Biochemist: The target is a DUF3658 domain-containing protein from Bradyrhizobium, possibly just one domain of it, with this sequence: MLSILDGIMFPMHSLLTVGGKMSPELVDQTILASCKPQFLKVIRIIGDVDRVMNGTKVDFIADRIKALVKAGRLEAAGNLNRWEASEIRLTGK

The starting minibinder has 93 residues: SEEEIEELIKGFNAEEFWEFMDKELDEAKKKVKTEEEAEKVREKMLARFKRYAILFKEEDYESPEEFAEDITLFVNYKLEDVLEKIEAAAAAQ

This is the structural model for those sequences.
């Protein structure tokens, strides 16, 4: 794991509320950028995120996918508790 | 036989291929009691599934390398639960 704690990501504002952890928001944005209007296998999306973010845990990515579905940003087909057999897509609008 | 399995796989769609891998991993995991056995299952299944992936052309991936990477992520993820059970059993000793 790289040390990202030298604060280069948030230097400018009172937005310096830093938890010292990987930001779920960055993972969420990467998931959304990987998704399309058509259904894709969840494993394909996790693979795309892993290739971009290098070393992010599969379980963490899967949990963020569930959160995005709950928030209405993604639609799921299948049981996300068994995500290996599920598909997701961008919500139609 | 292996030849019969390979011929069957050529007729699969994407869902059937992922389901086949899921079932094969679930069966192989039943016999695993140690970390060494889990690693042998991992190596065997990765070699088999990546060879089968060459026979099964998945059009949703831009490259065979991405397909193989996602197969690796899938296999590693599916084996995590048995490794956790092995660790829990060892800790209870």
């Amino acid at each position: 794991m790289l040390s990202i704690l030298d604060g280069i990501m948030f230097p400018m504002h009172s937005l310096l509320t830093v938890g010292g952890k990987m930001s779920p928001e960055l993972v969420d944005q990467t998931i959304l950028a990987s998704c399309k209007p058509q259904f894709l296998k969840v494993i394909r999306i996790i693979g795309d995120v892993d290739r971009v973010m290098n070393g992010t845990k599969v379980d963490f990515i899967a949990d963020r996918i569930k959160a995005l579905v709950k928030a209405g940003r993604l639609e799921a087909a299948g049981n996300l508790n068994r995500w290996e057999a599920s598909e997701i897509r961008l919500t139609g609008k | 036989s292996e030849e019969e399995i390979e011929e069957l796989i050529k007729g699969f769609n994407a869902e059937e291929f992922w389901e086949f891998m899921d079932k094969e991993l679930d069966e192989a995991k039943k016999k695993v009691k140690t970390e060494e056995e889990a690693e042998k299952v991992r190596e065997k299944m990765l070699a088999r599934f990546k060879r089968y992936a060459i026979l099964f052309k998945e059009e949703d991936y831009e490259s065979p390398e991405e397909f193989a990477e996602d197969i690796t992520l899938f296999v590693n993820y599916k084996l995590e639960d048995v490794l956790e059970k092995i660790e829990a059993a060892a800790a209870a000793q």

Where do they meet?

Structural biologist: The target offers a helical surface including Ile43, Arg44, Asp48, Asp50, Arg51, Val58 and Asp59, with Lys41, Trp83 and Glu84 in loops. The binder faces it with helix 4, part of helix 2 and a loop. All structures and binding changes here are computed, and no measurement confirms them.

Biochemist: Each step mutates the incumbent, the best binder so far. What about tyrosine in place of Asp70?

Structural biologist: Asp70, on helix 4, forms a salt bridge with the target's Arg51. The mutation brings a large predicted loss, and no reliable pose emerges. Losing the charge pair, adding a bulky ring, or both could be responsible.

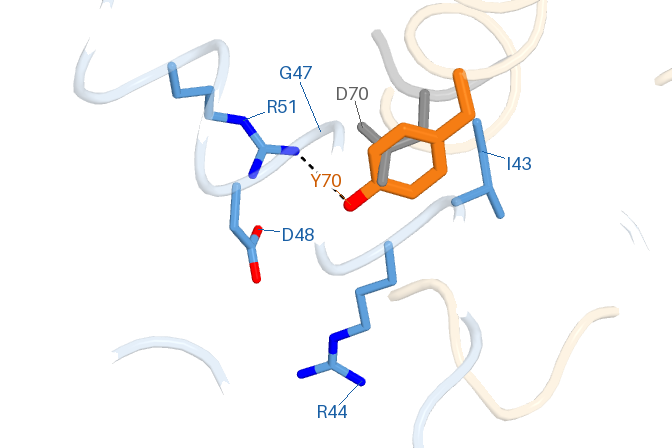
Tyrosine in place of Asp70 near the target's Arg44 and Arg51, with old side chains gray, new ones orange and target residues blue. In every panel, a dashed line is a polar contact in that particular model; only those that persist from model to model count as bonds in the text.

Biochemist: And arginine in place of Lys57, tyrosine in place of Phe74 and lysine in place of Asp81?

Structural biologist: Only Phe74 has steady contacts, against the target's Ile43 and Glu84. This is a better predicted binder and becomes the incumbent. Tyr74 rests against that glutamate, Arg57 makes no lasting contact, and Lys81 pairs with the target's Asp59. The binder's Glu84 now lies near Asp59 instead of its Glu80. Swapping an acid for a base beside a target acid plausibly helps, though no mutation is isolated.

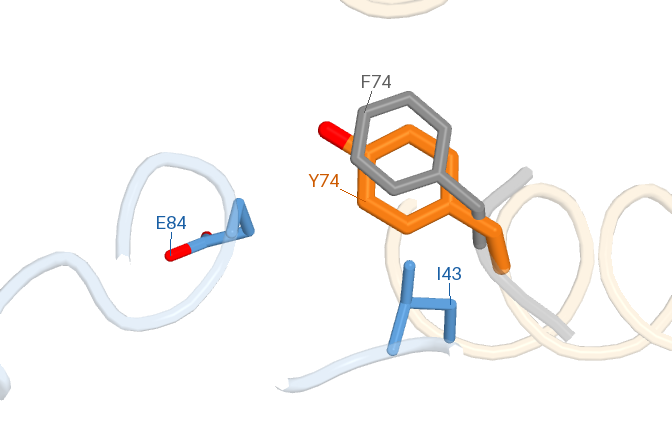
Tyrosine in place of Phe74, with the target's Ile43 and Glu84.

Biochemist: What about glycine in place of Trp18, glutamate in place of Ile54 and phenylalanine in place of Leu73?

Structural biologist: Trp18, on helix 2, lies against the target's Lys41 and Ile43, and Leu73, on helix 4, against its Asp50. Ile54 has no steady contact. The modelled interaction gets much weaker, with no dependable pose. Glycine removes a broad contact surface and tends to destabilize helices, but the other mutations could matter too.

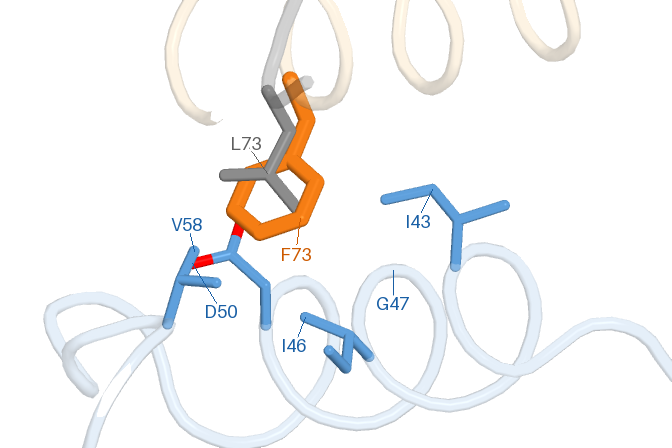
Phenylalanine in place of Leu73, overlaid on the earlier pose with the target's Ile46, Asp50 and Val58.

Biochemist: Suppose phenylalanine in place of Leu73 comes alone.

Structural biologist: Replacing just that neighbor of the target's Asp50 is predicted to be severely damaging. The binder's placement is again uncertain. Both side chains are hydrophobic, so I suspect the larger, rigid ring suits this spot poorly.

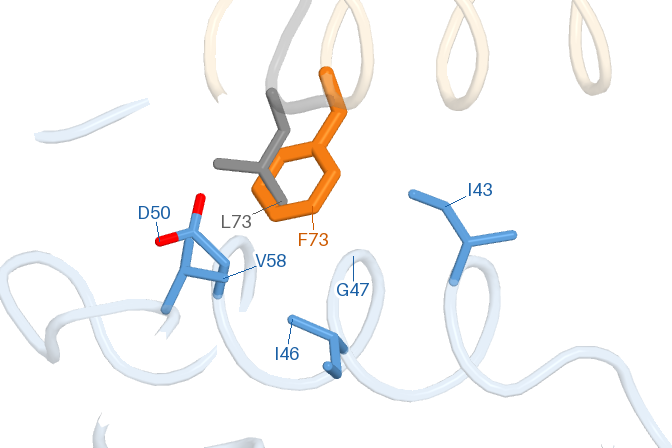
Phenylalanine in place of Leu73, among the target's Ile43, Ile46, Gly47, Asp50 and Val58.

Biochemist: Now take tryptophan in place of both Asp60 and Tyr61, with methionine in place of Asp70.

Structural biologist: In the loop, Asp60 has a backbone hydrogen bond to the target's Arg44 and Tyr61 leans on it, while Asp70 pairs with the target's Arg51. The result is a far poorer predicted binder. Trp60 loses the bond, Trp61 only grazes Arg44, and Met70 meets the target's Ile43 and Arg44. The binder's Glu62 gains a salt bridge to Arg44, but its Glu66 leaves Arg51 and its Trp18 leaves the target's Lys41. The new contacts apparently cannot replace the old.

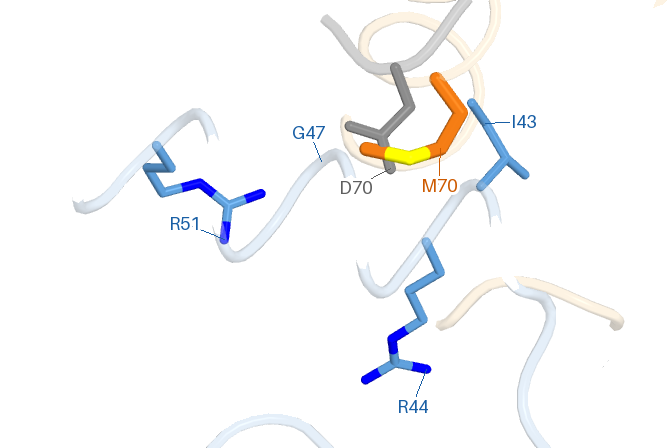
Methionine in place of Asp70, with the target's Ile43, Arg44 and Arg51.

Biochemist: How about isoleucine in place of Asp70, glutamine in place of Leu73 and histidine in place of Tyr77?

Structural biologist: Asp70 and Leu73 meet the target's Arg51 and Asp50. Tyr77, further along helix 4, touches the target's Val58, Asp59 and Trp83 and hydrogen-bonds to Asp59. The predicted loss is large, and no trustworthy complex forms. Charge pairing and hydrophobic surface go together, so I cannot divide the blame.

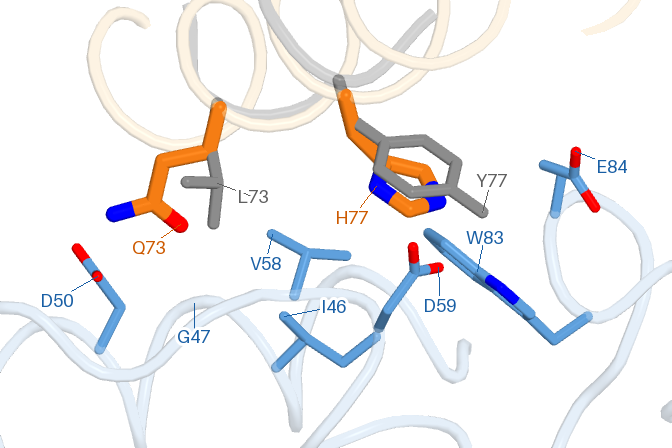
Histidine in place of Tyr77 and glutamine in place of Leu73, overlaid on the earlier pose with the target's Asp50, Val58, Asp59 and Trp83.

Biochemist: What does isoleucine in place of Glu19 do?

Structural biologist: Glu19 sits on helix 2 without a steady target contact. The modelled interaction gets weaker. Ile19 makes no contact either, and the binder's Glu66 moves away from the target's Asp48, which should if anything help. The contacts do not explain this result.

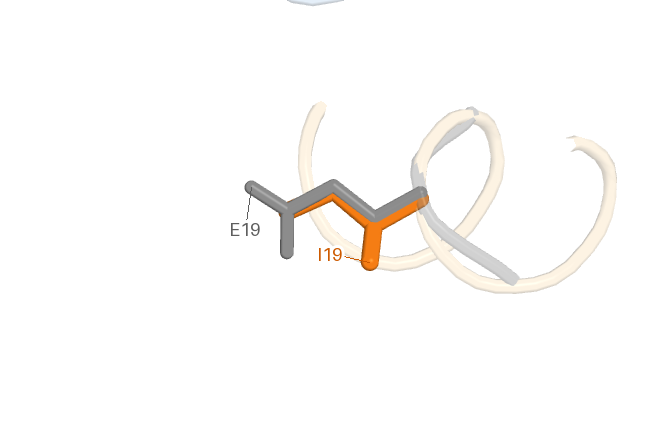
Isoleucine in place of Glu19, with no target residue close enough to draw.

Biochemist: And threonine in place of Tyr61, aspartate in place of Glu66 and glutamate in place of Lys78?

Structural biologist: Tyr61 rests on the target's Arg44. Glu66 touches and pairs with the target's Arg51, though near its Asp48, and Lys78 pairs with the target's Glu84. This combination is predicted to be very damaging, leaving the pose unresolved. Removing the ring and facing Glu84 with another acid are both plausible causes.

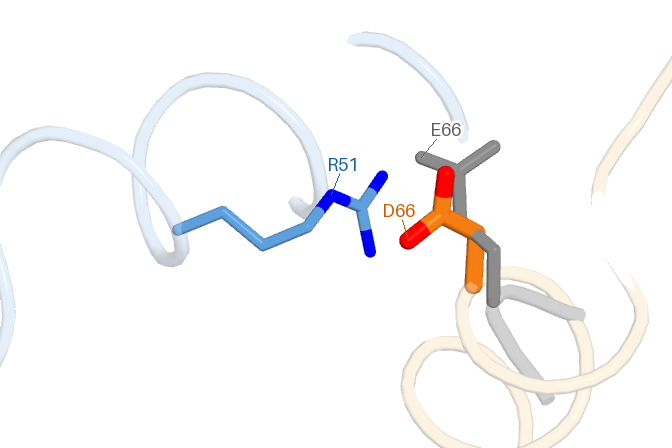
Aspartate in place of Glu66, overlaid on the earlier pose with the target's Arg51.

Biochemist: Consider leucine in place of Trp18, glycine in place of Asp60 and phenylalanine in place of Tyr77.

Structural biologist: Their target partners are Lys41 and Ile43 for Trp18, Arg44 for Asp60, and Val58, Asp59 and Trp83 for Tyr77. The variant is a much poorer predicted binder. Gly60 keeps the backbone bond, but Leu18 touches the target's Ile43 and Glu84 without reaching Lys41. Phe77 keeps its neighbors yet has no hydroxyl to bond with Asp59. The smaller side chain at 18 or the missing hydroxyl may be costly.

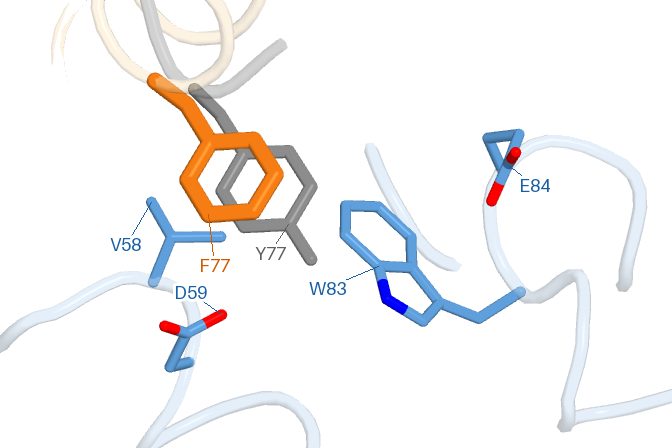
Phenylalanine in place of Tyr77, with the target's Val58, Asp59 and Trp83.

Biochemist: What of tryptophan in place of Tyr61, with arginine in place of both Glu66 and Tyr77?

Structural biologist: These touch the target's Arg44, its Arg51, and the patch around its Trp83, respectively. A large predicted loss follows, without a convincing pose. Arg66 might repel Arg51, and Arg77 is probably a poor substitute for a ring against a partly hydrophobic surface.

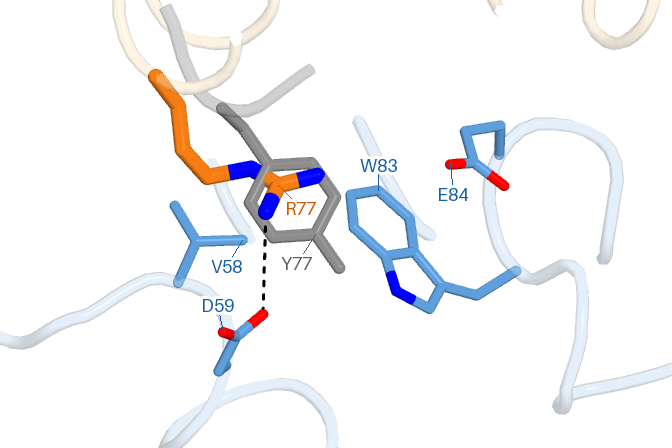
Arginine in place of Tyr77, with the target's Val58, Asp59, Trp83 and Glu84.

Biochemist: And methionine in place of Glu66, by itself?

Structural biologist: Glu66, on helix 4, has a salt bridge to the target's Arg51 but lies close to the target's Asp48. The mutation is predicted to be advantageous and joins the incumbent. Met66 lies against Arg51 with no charge to repel Asp48, and the binder's Glu84 also moves away from the target's Asp59. Relieving repulsion seems worth more than this salt bridge, perhaps because the binder's Glu69 and Asp70 already pair with Arg51.

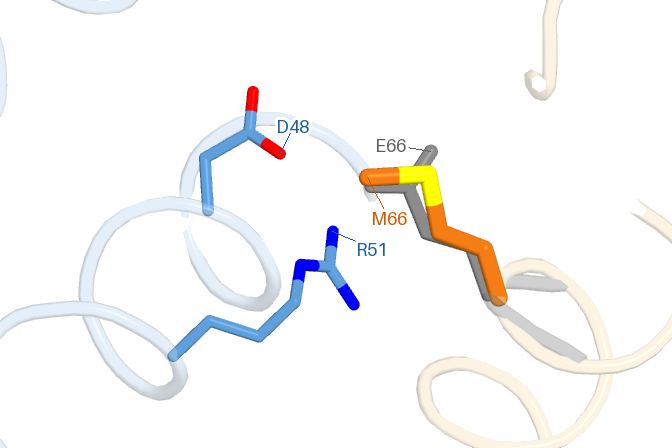
Methionine in place of Glu66, with the target's Asp48 and Arg51.

Biochemist: What about lysine in place of Glu15, serine in place of Asp22 and glycine in place of Asp60?

Structural biologist: On helix 2, Glu15 is near the target's Glu87, and Asp22 has no steady contact at this stage. Asp60 bonds to the target's Arg44 through its backbone. The modelled interaction gets stronger, so all three carry forward. Lys15 has no steady partner, and Gly60 keeps the bond, which needs no side chain. Ser22 and Tyr74 now hydrogen-bond to the target's Glu84, and Trp18 touches it, although Lys78 loses its salt bridge there. Less repulsion and better hydrogen bonding probably help, but the credit belongs to the set.

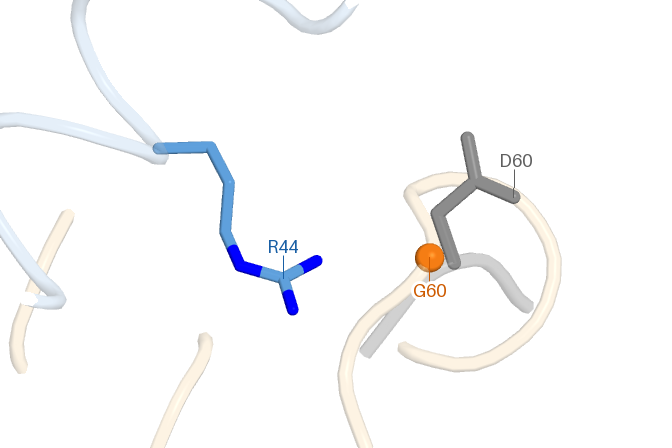
Glycine in place of Asp60, with the target's Arg44.

Biochemist: Then asparagine in place of Ser22, valine in place of Asp70 and glutamine in place of Lys81?

Structural biologist: Ser22 bonds to the target's Glu84, while Asp70 and Lys81 pair with its Arg51 and Asp59. Together these give a large predicted loss. Asn22 still bonds to Glu84, but both salt bridges vanish, with Val70 touching the target's Ile43 instead. The binder's Tyr74 leaves Glu84 and its Trp18 leaves the target's Lys41. Its Glu62 pairs with the target's Arg44, which seems too little compensation.

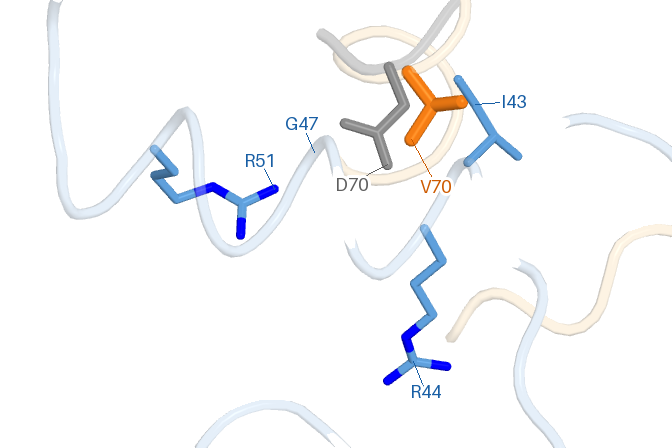
Valine in place of Asp70, with the target's Ile43, Arg44 and Arg51.

Biochemist: How do alanine in place of Trp18, aspartate in place of Ser22 and phenylalanine in place of Leu73 fare?

Structural biologist: Trp18 now spans the target's Lys41, Ile43 and Glu84, Ser22 bonds to that glutamate, and Leu73 nestles among the target's Ile46, Asp50 and Val58. This is a far poorer predicted binder, with no settled placement. Phe73 is already suspect, and losing the tryptophan and returning an acid beside Glu84 may add to the damage.

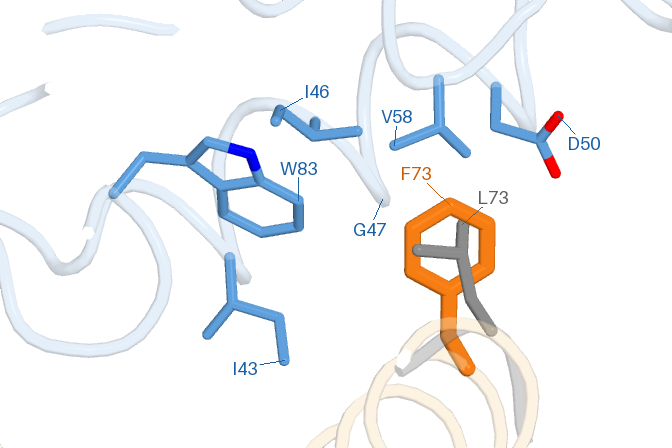
Phenylalanine in place of Leu73, with the target's Ile46, Asp50, Val58 and Trp83.

Biochemist: What happens with glutamate in place of Ala14?

Structural biologist: Ala14, on helix 2, has no steady target contact. The modelled interaction becomes much weaker. Glu14 does form a salt bridge with the target's Lys41, and Lys78 regains its own with the target's Glu84, but Trp18 and Ser22 lose hold of that glutamate. The new pairing may draw helix 2 out of a better position.

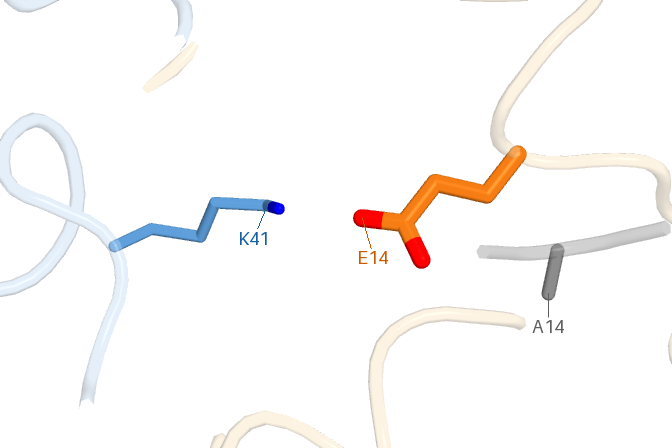
Glutamate in place of Ala14, with the target's Lys41.

Biochemist: And alanine in place of Ile9, together with glutamate in place of Ala14 and phenylalanine in place of Leu73?

Structural biologist: Of these, only Leu73 steadily touches the target, at Ile46, Asp50 and Val58. The step is predicted to be highly damaging and yields no reliable pose. Glu14 and Phe73 each bring a predicted loss alone, so this says little about Ala9 in helix 1.

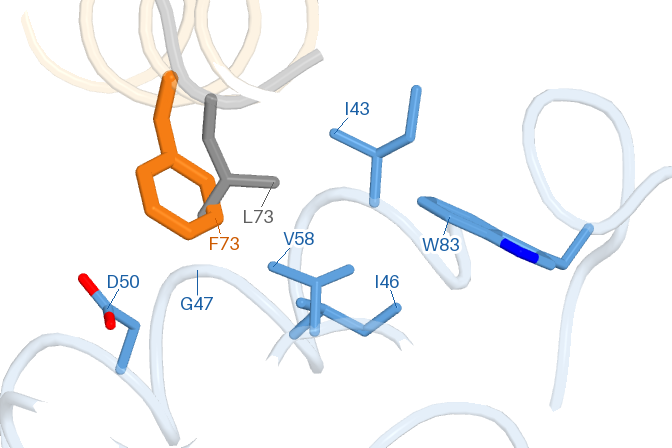
Phenylalanine in place of Leu73, near the target's Ile43, Ile46, Asp50 and Val58.

Biochemist: Take methionine in place of Phe12, phenylalanine in place of Leu73 and isoleucine in place of Leu83.

Structural biologist: Phe12 and Leu83 have no lasting target contact, while Leu73 occupies its usual niche. The predicted loss is large. Met12 and Ile83 gain no contacts, but Phe73 keeps leucine's neighbors and adds the target's Ile43 and Gly47. Meanwhile the binder's Glu69 loses its salt bridge to the target's Arg51, and Tyr77 no longer presses against the target's Asp59. Perhaps the ring fits only by displacing helix 4.

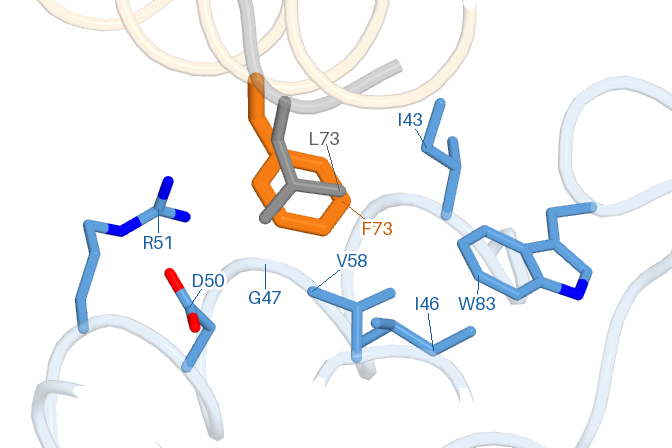
Phenylalanine in place of Leu73, with the target's Ile43, Gly47, Asp50 and Arg51.

Biochemist: What about lysine in place of Glu69, aspartate in place of Leu73 and arginine in place of Tyr77?

Structural biologist: Glu69 pairs with the target's Arg51, and Leu73 and Tyr77 cover the stretch from its Ile46 to its Val58, Asp59 and Trp83. The modelled interaction weakens sharply, and the pose is uncertain. Lys69 would face Arg51 and Asp73 the target's Asp50, so repulsion probably compounds the lost hydrophobic contact.

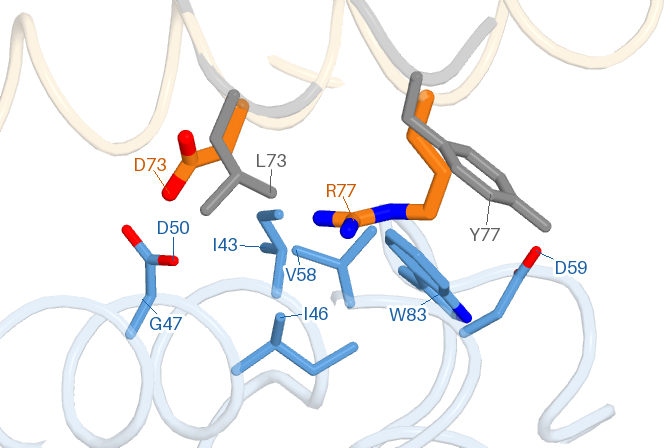
Arginine in place of Tyr77 and aspartate in place of Leu73, overlaid on the earlier pose with the target's Asp50, Val58, Asp59 and Trp83.

Biochemist: And histidine in place of Tyr61, tyrosine in place of Leu73 and asparagine in place of Lys81?

Structural biologist: Tyr61 lies against the target's Arg44, Leu73 sits beside its Ile46, Asp50 and Val58, and Lys81 pairs with its Asp59. The variant is a much poorer predicted binder, lacking a credible pose. Another ring at 73 and the removed positive charge are both possible causes.

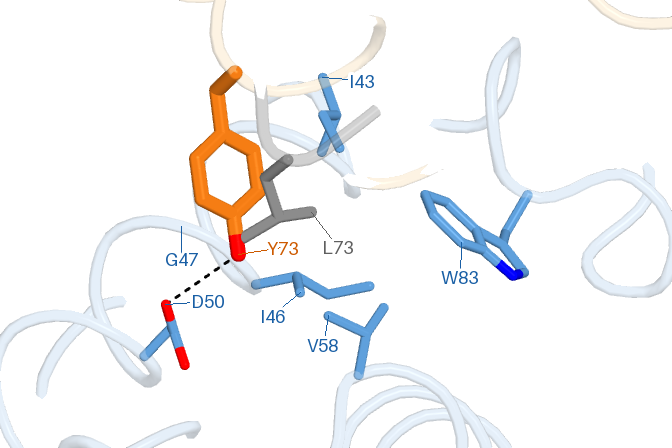
Tyrosine in place of Leu73, with the target's Ile46, Asp50 and Val58.

Biochemist: Which design is best overall?

Structural biologist: The incumbent, carrying Lys15, Ser22, Arg57, Gly60, Met66, Tyr74 and Lys81. It is a far better predicted binder than the start, with a confidently modelled interface: SEEEIEELIKGFNAKEFWEFMSKELDEAKKKVKTEEEAEKVREKMLARFKRYAILFREEGYESPEMFAEDITLYVNYKLEKVLEKIEAAAAAQ

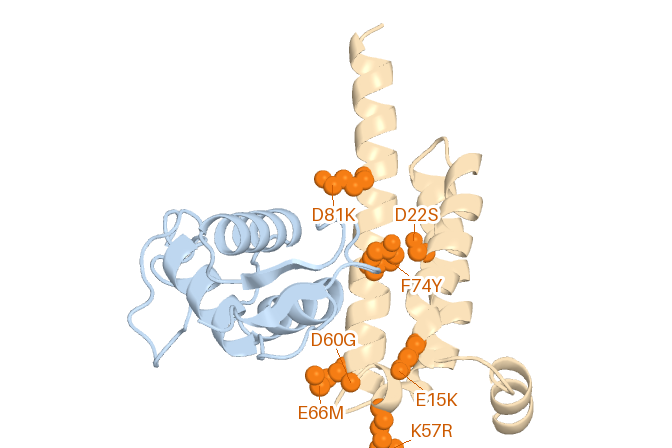
The whole final complex, with the target pale blue, the binder pale orange and side chains that differ from the start as orange spheres.

Biochemist: So what does this target want from a binder?

Structural biologist: The predictions favor a helix 4 with acids at 69 and 70 for the target's Arg51, and leucine at 73 against its Ile46, Asp50 and Val58. Further along, they favor tyrosine at 77, lying against the target's Trp83 and bonding to its Asp59, with lysine at 81 pairing with that same acid. Neutral methionine does better than glutamate at 66.

Around the target's Glu84, the preferred design offers hydrogen bonds from Ser22 and Tyr74, plus Trp18, which also covers the target's Lys41 and Ile43. The target's Arg44 is met by Tyr61 and the backbone at 60. Many of these preferences come from combined mutations, so they are less certain individually.

The predictions argue against rings at 73, hydrophobic replacements for Asp70, isoleucine at 19, glutamate at 14, and acids facing the target's acids. An added contact may be a poor trade when it disturbs those already in place.